# Editing a nanobody against an RHS repeat protein

The target was an RHS repeat protein from Xanthomonadaceae, possibly a single domain of it: MFRQFYDNGVVKRQQLSYDPQGRLVQVLQALPDNEWRVLETSTYDAAGRVTERRQYADDGTAKHIDVNHYDANGRLIDQLAYGIPQGGLDPQVDEEGNPLPDNGFEGLSLLTTTTYQQAGNTAIGYDSADRLRGYRYQVLRNEQGSGASSPDGYTHTYRTTYQGADSYLTSTVTGTSTNSNYKTSNSTSTYDVWGQLESVRERTPGTGVEDRVRIFSLDQAGNILRRTEGQSDQAKHLDGDVWLR

The starting nanobody, numbered sequentially rather than by an antibody scheme, was: QVQLQESGGGLVQAGGSLRLSCAASGGSFPIYKMAWFRQAPGKAREFAAGIDFEDGSTDYEDSVKGRFTISRDNAKNTMYLQMNSLKPEDTAVYYCAASTAPISGRLPEARYYQYWGKGTQVTVSS

Backbone model:
């Protein structure tokens, strides 16, 4: 399949390739002189779940690789993100100039991991209803161009707890970090009888900031009909980020 | 960054034994797994043995099962490979590999190890 579109003052032409199940496996972009360059590839397991996605710059260099692993029931176990770390790519040759062994990720470095299930860790993984109980996000290295000023080597841990029956589900996500410069927030989501998001209450512990609450009404199609924000330490008004109405 | 130092390689007669060690130092995260990969001249690097540092589970290539035993010392961030009943086919450079990512299983898959040693030569004479 071919497409043409306008992007940042430039006409772009792309060729999209699909597997027999209609899933996108490759995006090519046209270059001058009738050349084509890969921008993206996607790889799937036998059940149709994405296992790898590779992204390339216009000059053909690899920029990012995502890897997903699944358990036998198709639930996500972990995700790995490879990219270019701050300071640039690690050396691809030894001190004598001989090529180092190929890591299978085009010289990119592992930047982050997200762990949804870990053997021996009951705080991370899925409950008996296949709901995610918690996960861990590690930043091994900051990405080039991210603007991050914090050192590498930190972990965010998120816990999700569930309350309620089938008709009214409340999920609460709490976060902690080994990086003292990050102030993670707690959020509680409530869902209506159709499973649509009805409210989000956000709390930023340890900052002296009161709870921030975002409440919105949705129609049956999930469109936001109304949004109310503010602090609810005394249940009087919302104060915080502005949502589209 | 994690640095890996292998030791214990050398020349041995067929039927003999060697014990390899690999010590990990540095890095901001725990070692979650370590493995030995080996490369014979003219061949691709292949998995020999691996160990999960969290639960102690192990995996071995079929050709070394029963002859090689991998073990760990978590306090020293060190893995060991006891190689018994060595054969000339075991002649290779043995590379230590380590991962600081908490990826369950997948001990034989070289692509999931971020840190590699320079290797130690094992030569088994007939």
């Amino acid at each position: 399949m071919f497409r043409q579109f306008y992007d940042n003052g430039v006409v772009k032409r792309q060729q999209l390739s699909y597997d027999p199940q209609g899933r996108l496996v490759q995006v090519l972009q046209a270059l001058p002189d009738n050349e084509w360059r890969v921008l993206e590839t996607s790889t799937y397991d036998a059940a149709g779940r994405v296992t790898e996605r590779r992204q390339y710059a216009d000059d053909g260099t690899a920029k990012h690789i995502d890897v997903n692993h699944y358990d036998a029931n198709g639930r996500l176990i972990d995700q790995l993100a490879y990219g270019i770390p701050q300071g640039g790519l690690d050396p691809q040759v030894d001190e004598e100039g001989n090529p180092l062994p190929d890591n299978g990720f085009e010289g990119l470095s592992l930047l982050t991991t997200t762990t949804y299930q870990q053997a021996g860790n009951t705080a991370i993984g899925y409950d008996s209803a296949d709901r995610l109980r918690g996960y861990r996000y590690q930043v091994l290295r900051n990405e080039q161009g991210s603007g991050a000023s914090s050192p590498d080597g930190y972990t965010h841990t998120y816990r999700t707890t569930y309350q309620g029956a089938d008709s009214y589900l409340t999920s609460t996500v709490t976060g902690t970090s080994t990086n003292s410069n990050y102030k993670t927030s707690n959020s509680t989501s409530t869902y209506d009888v159709w499973g649509q998001l009805e409210s989000v209450r956000e709390r930023t512990p340890g900052t002296g900031v009161e709870d921030r609450v975002r409440i919105f009404s949705l129609d049956q199609a999930g469109n936001i009909l109304r949004r109310t924000e503010g602090q609810s330490d005394q249940a009087k008004h919302l104060d915080g980020d502005v949502w589209l109405r | 960054q994690v640095q890996l130092q292998e030791s214990g390689g050398g020349l041995v007669q067929a039927g003999g034994s060697l014990r390899l060690s690999c010590a990990a130092s540095g890095g901001s995260f725990p070692i979650y797994k370590m493995a030995w990969f080996r490369q014979a001249p003219g061949k691709a690097r292949e998995f020999a043995a691996g160990i999960d540092f969290e639960d102690g589970s192990t995996d071995y290539e079929d050709s070394v099962k029963g002859r090689f035993t991998i073990s760990r010392d978590n306090a020293k961030n060190t893995m060991y490979l006891q190689m018994n009943s060595l054969k000339p086919e075991d002649t290779a450079v043995y590379y230590c590999a380590a991962s600081t990512a908490p990826i369950s299983g997948r001990l034989p898959e070289a692509r999931y190890y971020q840190y590699w040693g320079k290797g130690t030569q094992v030569t088994v004479s007939s």

All structures and effects on binding described here were computed, not measured.

1. The first mutant was P102Y+R106Q+Y112L, all in the binder's CDR3. P102 only grazed the target, R106 lay against target H69, and Y112 hydrogen-bonded to H69 while packing against target H69, L80 and F105. With these edits, the modelled complex seemed more tightly bound, and the mutant became the reference, the design on which further edits were made. Y102 rested on target T115, hydrogen-bonded to Q118 and R136, and made a backbone hydrogen bond with Q138. Q106 kept the H69 contact, while L112 retained only L80. The added contacts at 102 may have outweighed the losses at 112, but no edit was tested alone.

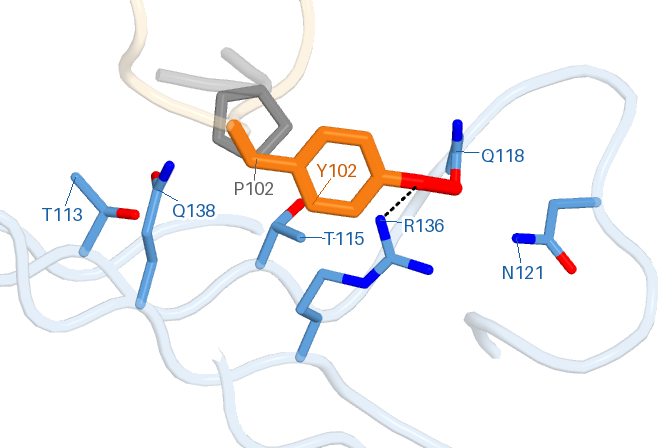
P102Y near target T115, Q118, R136 and Q138, with the old side chain gray, the new one orange and target residues blue. In every panel, a dashed line is a polar contact in that particular model; some don't hold up in repeat predictions, and the text doesn't count them.

2. I103N+S104Y+Q114F also lay in CDR3. I103 had packed against target D78, L80 and T113, S104 had hydrogen-bonded to D78, and Q114 had touched target L110. For this binder, predicted association was strongly disfavored relative to the reference, which was kept. The mutant could not be placed reliably on the target, so any explanation is tentative, but a polar asparagine may have been a poor substitute for isoleucine against L80.

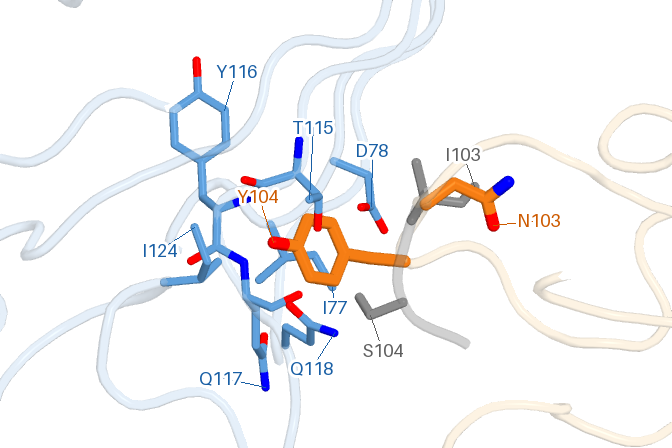
S104Y and I103N, overlaid on the reference pose, near target I77, D78, T115 and Q118.

3. S28Y+Y113R changed two peripheral residues: S28 in CDR1 had just brushed target G153, and Y113 in CDR3 had skimmed target N103. This form was predicted to grip the target far less tightly and was dropped. No dependable binding geometry emerged, and such faint original contacts do not explain the result. Either residue may have helped to shape its own loop.

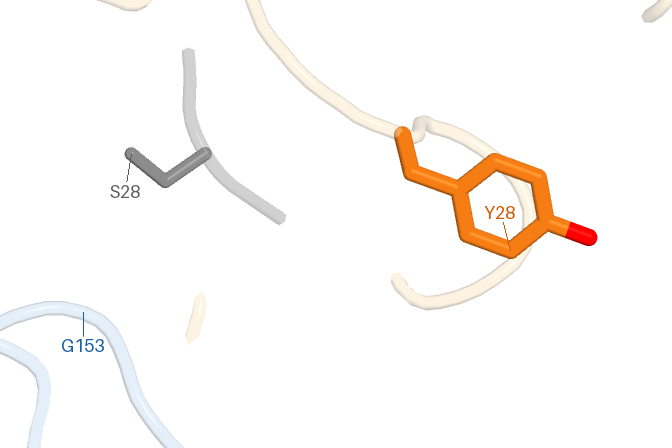
S28Y, overlaid on the reference pose, beside target G153.

4. Y102D replaced the CDR3 tyrosine that lay across target T115, Q118 and R136. The edit was computed to be roughly binding-neutral, and the reference stood. D102 formed a salt bridge with target R136, a hydrogen bond to Q118 and backbone hydrogen bonds with T115 and Q138, while binder E54 lost its bond to Q118. The charge pair may have compensated for lost packing, or the ring may have contributed little.

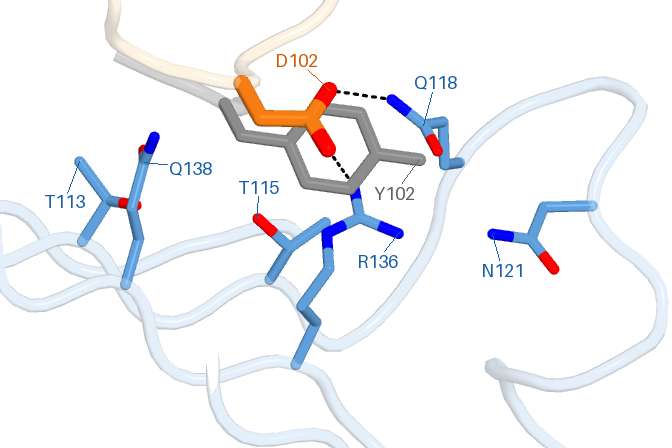
Y102D among target T115, Q118, R136 and Q138.

5. Y102A+L112Y removed that same ring from target T115, Q118 and R136 and restored tyrosine at 112, where leucine had touched only target L80. Against the target, this form was predicted to perform better than the reference, and it took over that role. A102 made backbone hydrogen bonds with target T115 and Q138 and leaned on R136. Y112 regained its hydrogen bond to target H69 and its packing against H69 and F105, although binder R45 and W116 left target P101. Probably the backbone sufficed at 102 while a ring was more useful at 112, but the effects were not separated.

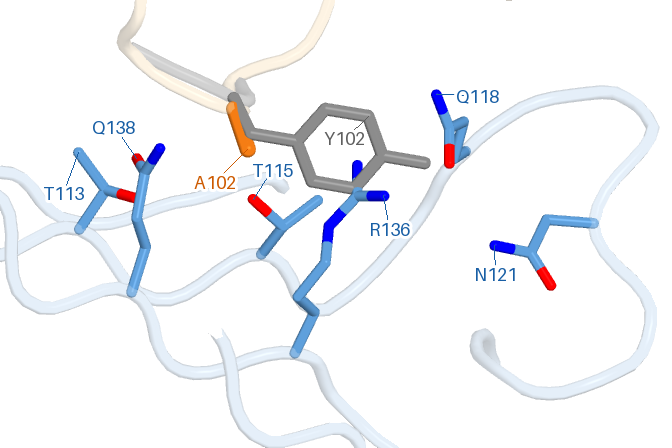
Y102A beside target T115, Q118, R136 and Q138.

6. F29W+Y32K+S104Y spanned CDR1 and CDR3. F29 had rested on target L140 and G153, Y32 had lightly touched target R136, Q138 and T155, and S104 had hydrogen-bonded with target D78 and Q117. The predicted complex seemed more loosely bound, so the edits were discarded. W29 added a hydrogen bond to the G153 backbone, but K32 brought a positive charge close to R136. Y104 lay against target I77, while binder I103 lost contact with target D78 and T113. Charge repulsion, a displaced CDR3 or both could have been responsible.

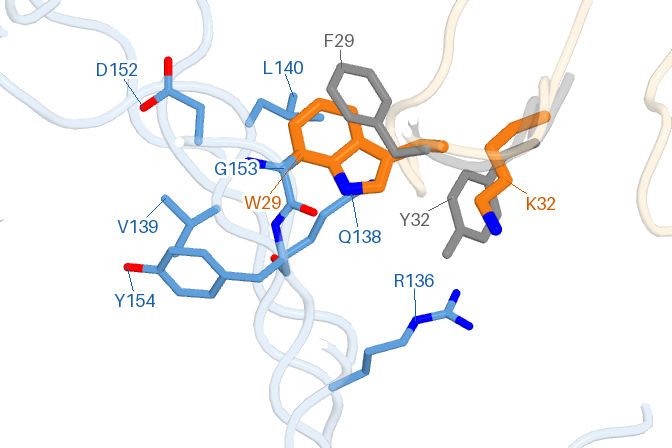
F29W and Y32K near target R136, Q138, L140 and G153.

7. F29L+A101V altered the CDR1 ring on target L140 and G153, along with a CDR3 alanine that scarcely reached target L110, T113, Q138 and L140. Association was computed to be heavily disfavored relative to the reference, which remained in place. The mutant's position on the target was too uncertain to read contacts from. A branched valine may have crowded a space suited to alanine, though the leucine could also have contributed.

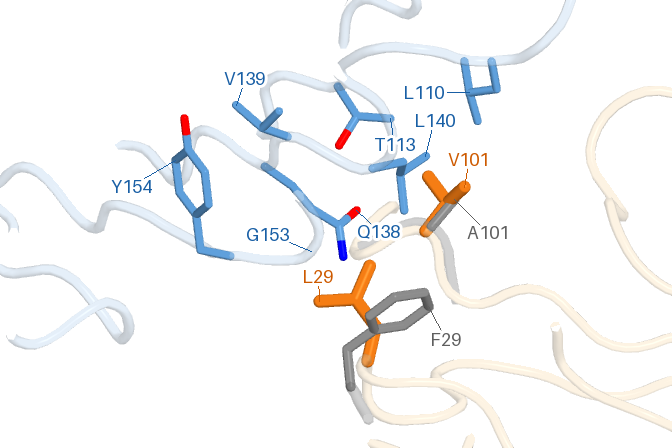
F29L and A101V with target L110, T113, Q138, L140 and G153.

8. Q106Y changed a CDR3 glutamine that had simply rested against target H69. The Q106Y form was predicted to grip the target more tightly and became the reference. Y106 both packed against and hydrogen-bonded to target H69 and D78. Nearby, binder A102 gained a backbone hydrogen bond with target R136, and binder S104 traded its backbone bond with D78 for a hydrogen bond to target Q118. Tyrosine probably suited this histidine and aspartate pair because it offers a broad ring together with a polar tip.

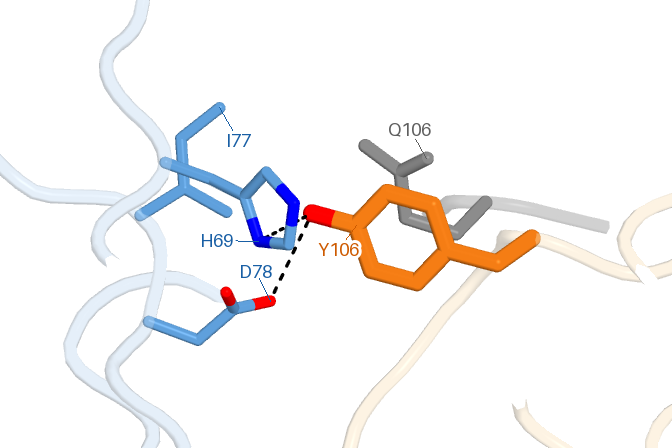
Q106Y beside target H69, I77 and D78.

9. F29S removed the CDR1 ring, which now lay across target Q138, V139, L140, G153 and Y154. The edit came out about neutral for predicted binding, and F29 was retained. S29 made only glancing contact with L140 and G153. The contacts alone would have suggested a loss, so this patch apparently contributed less than its extent implied.

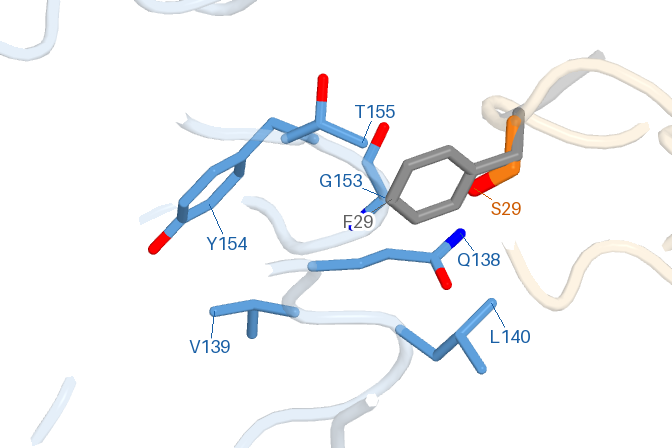
F29S near target Q138, V139, L140, G153 and Y154.

10. In F29L+S104N+Y106R, the edits fell on that same CDR1 ring, the serine bonded to target Q118, and the tyrosine holding target H69 and D78. This form performed worse than the reference in the predictions and was set aside. L29 kept most of the ring's contacts, and N104 touched Q118 without a hydrogen bond. R106 lay on H69 and formed a salt bridge with D78, while binder A102 lost its backbone bond with target R136. Since position 29 had tolerated serine, the CDR3 edits were the likelier cause, with the salt bridge perhaps failing to repay the lost hydrogen bonds.

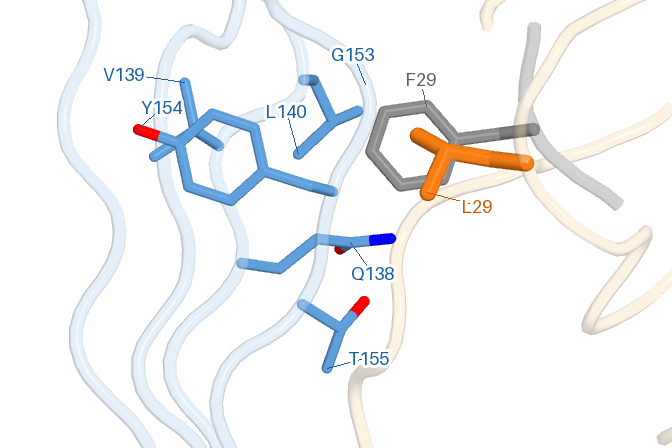
F29L beside target Q138, L140, G153 and Y154.

11. F29N+A102L replaced the ring on the target's L140 patch and the alanine that made backbone hydrogen bonds with target T115, R136 and Q138. The modelled complex seemed about as tightly bound, leaving the reference unchanged. N29 touched L140 and hydrogen-bonded to its backbone. L102 still packed against R136 and Q138 and kept the backbone bonds with T115 and Q138, though not with R136. Position 102 plausibly accepted a larger side chain because much of its hold came through the main chain.

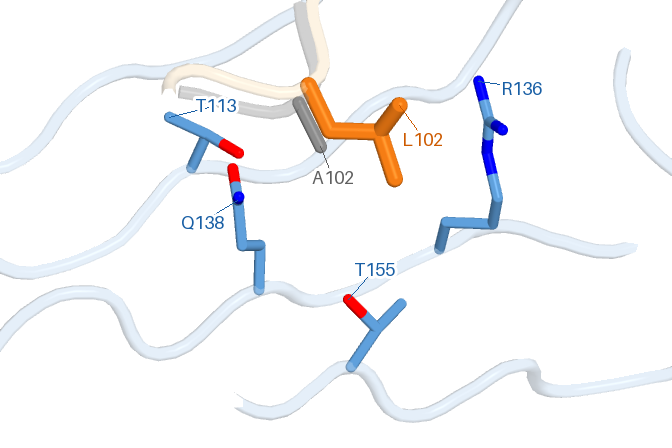
A102L among target T113, R136, Q138 and T155.

12. Y112G removed the CDR3 side chain that hydrogen-bonded to target H69 and covered H69, L80 and F105. For this binder, predicted association was strongly disfavored, and the reference was kept. G112 had no lasting contact with the target. Binder A102, S104 and Y106 also lost hydrogen bonds with target R136, Q118 and D78, respectively, and a new salt bridge from binder K118 to target E95 did not compensate. Leucine had at least preserved the L80 contact, whereas glycine offered no packing and probably loosened the whole loop.

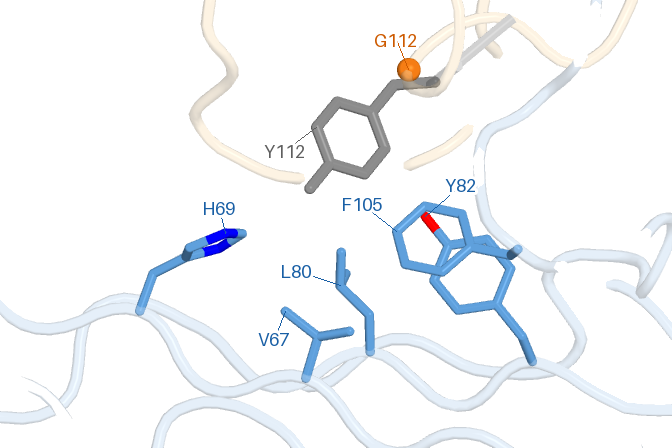
Y112G facing target V67, H69, L80, Y82 and F105.

13. I103F enlarged the CDR3 residue seated on target D78, L80 and T113. This form was expected to grip the target about as tightly as the reference and was not carried forward. F103 kept D78 and L80 and exchanged T113 for target H69. Binder A102 lost its packing, and binder S104 its bond to target Q118. The site seemed to accept a larger hydrophobic group, with any benefit offset by losses next door.

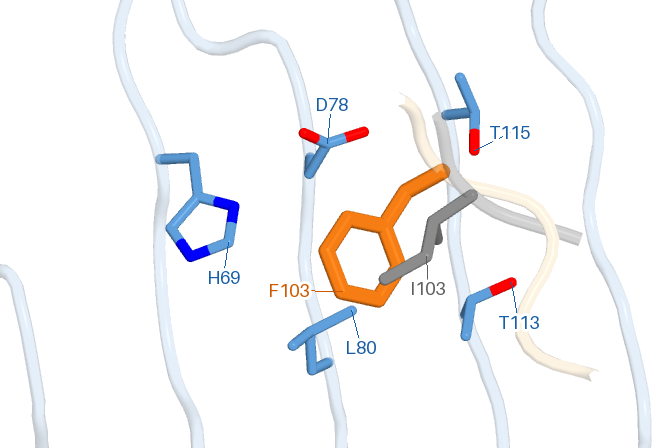
I103F among target H69, D78, L80 and T113.

14. F29Y+A102E+Y106N changed the ring on the target's L140 patch, the alanine against target R136 and Q138, and the tyrosine on target H69 and D78. Together the edits were a large loss for predicted binding, and none was kept. Y29 added hydrogen bonds to target V139, Y154 and T155. E102 formed a salt bridge with R136, but binder E54 lost its own. N106 made no persistent contact, and binder Y112 slipped off target F105. Losing Y106 was a likely cause, and the new salt bridge may merely have displaced an existing one.

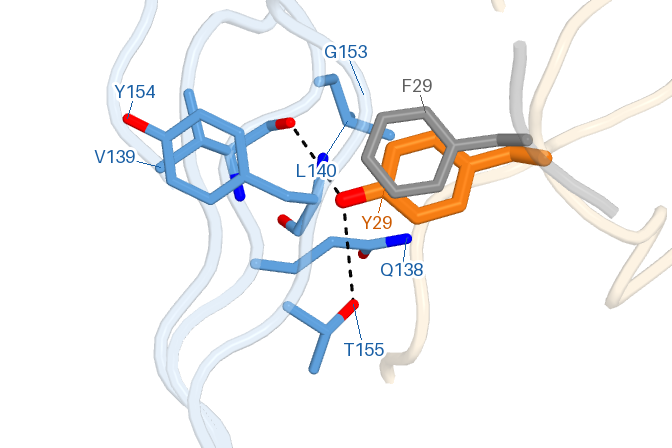
F29Y near target V139, L140, Y154 and T155.

15. F29L+Y32K+E54L reached into CDR2, where E54 had hydrogen-bonded to target Q118 and paired with target R136. In CDR1, F29 had covered the L140 patch and Y32 had skirted R136. Against the target, this form was predicted to perform far worse than the reference, which stayed. L29 retained part of the patch, K32 found no stable partner, and L54 hardly reached Q118. Binder Y112 again lost target F105. Removing the acidic partner of R136 while adding a lysine nearby probably hurt, although neither edit was isolated.

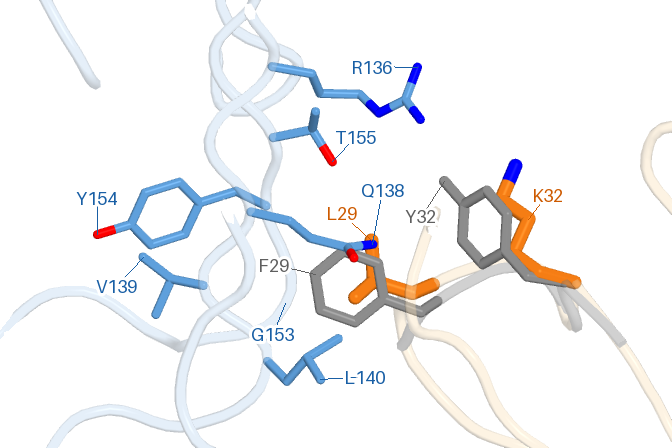
F29L and Y32K with target R136, Q138, L140 and G153.

16. E54W+Y106T replaced the glutamate engaging target Q118 and R136 and the tyrosine engaging target H69 and D78. With these edits, the computed complex seemed much more loosely bound, and the reference was retained. W54 lay against target Q118 and N121 without the former hydrogen bond or salt bridge, and T106 only brushed H69. Tryptophan's bulk apparently could not make up for polar interactions lost at both sites, though each edit's share is unknown.

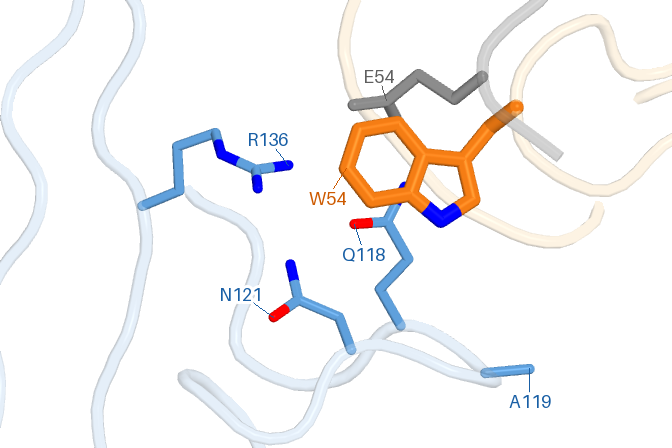
E54W beside target Q118, A119, N121 and R136.

The best design overall was mutant 8, which differed from the start by P102A+R106Y and was predicted to bind far better, with a confidently modelled interface: QVQLQESGGGLVQAGGSLRLSCAASGGSFPIYKMAWFRQAPGKAREFAAGIDFEDGSTDYEDSVKGRFTISRDNAKNTMYLQMNSLKPEDTAVYYCAASTAAISGYLPEARYYQYWGKGTQVTVSS

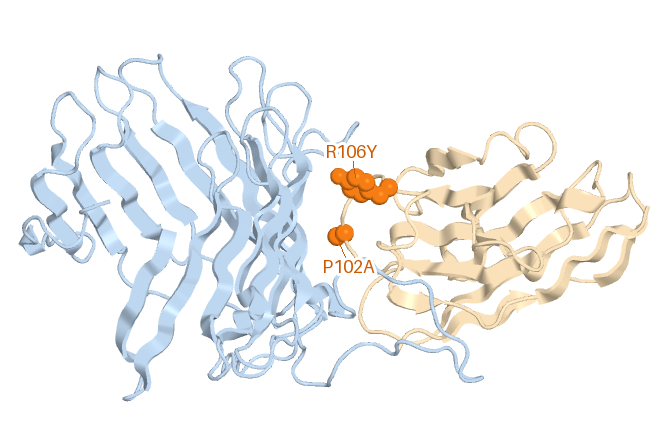
The whole final complex, with the target pale blue, the binder pale orange and side chains that differ from the start as orange spheres.

Against this target, the predictions favored a CDR3 with tyrosines at binder positions 106 and 112, both hydrogen-bonded to target H69. Y106 also engaged target D78, while Y112 covered target L80 and F105, and single edits supported the importance of each. Binder position 102 seemed to need mainly its backbone bonds with target T115 and Q138, so alanine was enough. At binder 103, hydrophobic isoleucine and phenylalanine served about equally against target L80.

On the weaker evidence of combined edits, the predictions also favored an acidic binder E54 facing target R136, and small residues at binder 101 and 104. Binder position 29 was permissive despite its broad contact. They argued most directly against glycine at binder 112. Mutants that replaced Y106, put lysine at 32 near target R136, carried a polar residue at 103 or combined S28Y with Y113R were also all predicted to bind less well.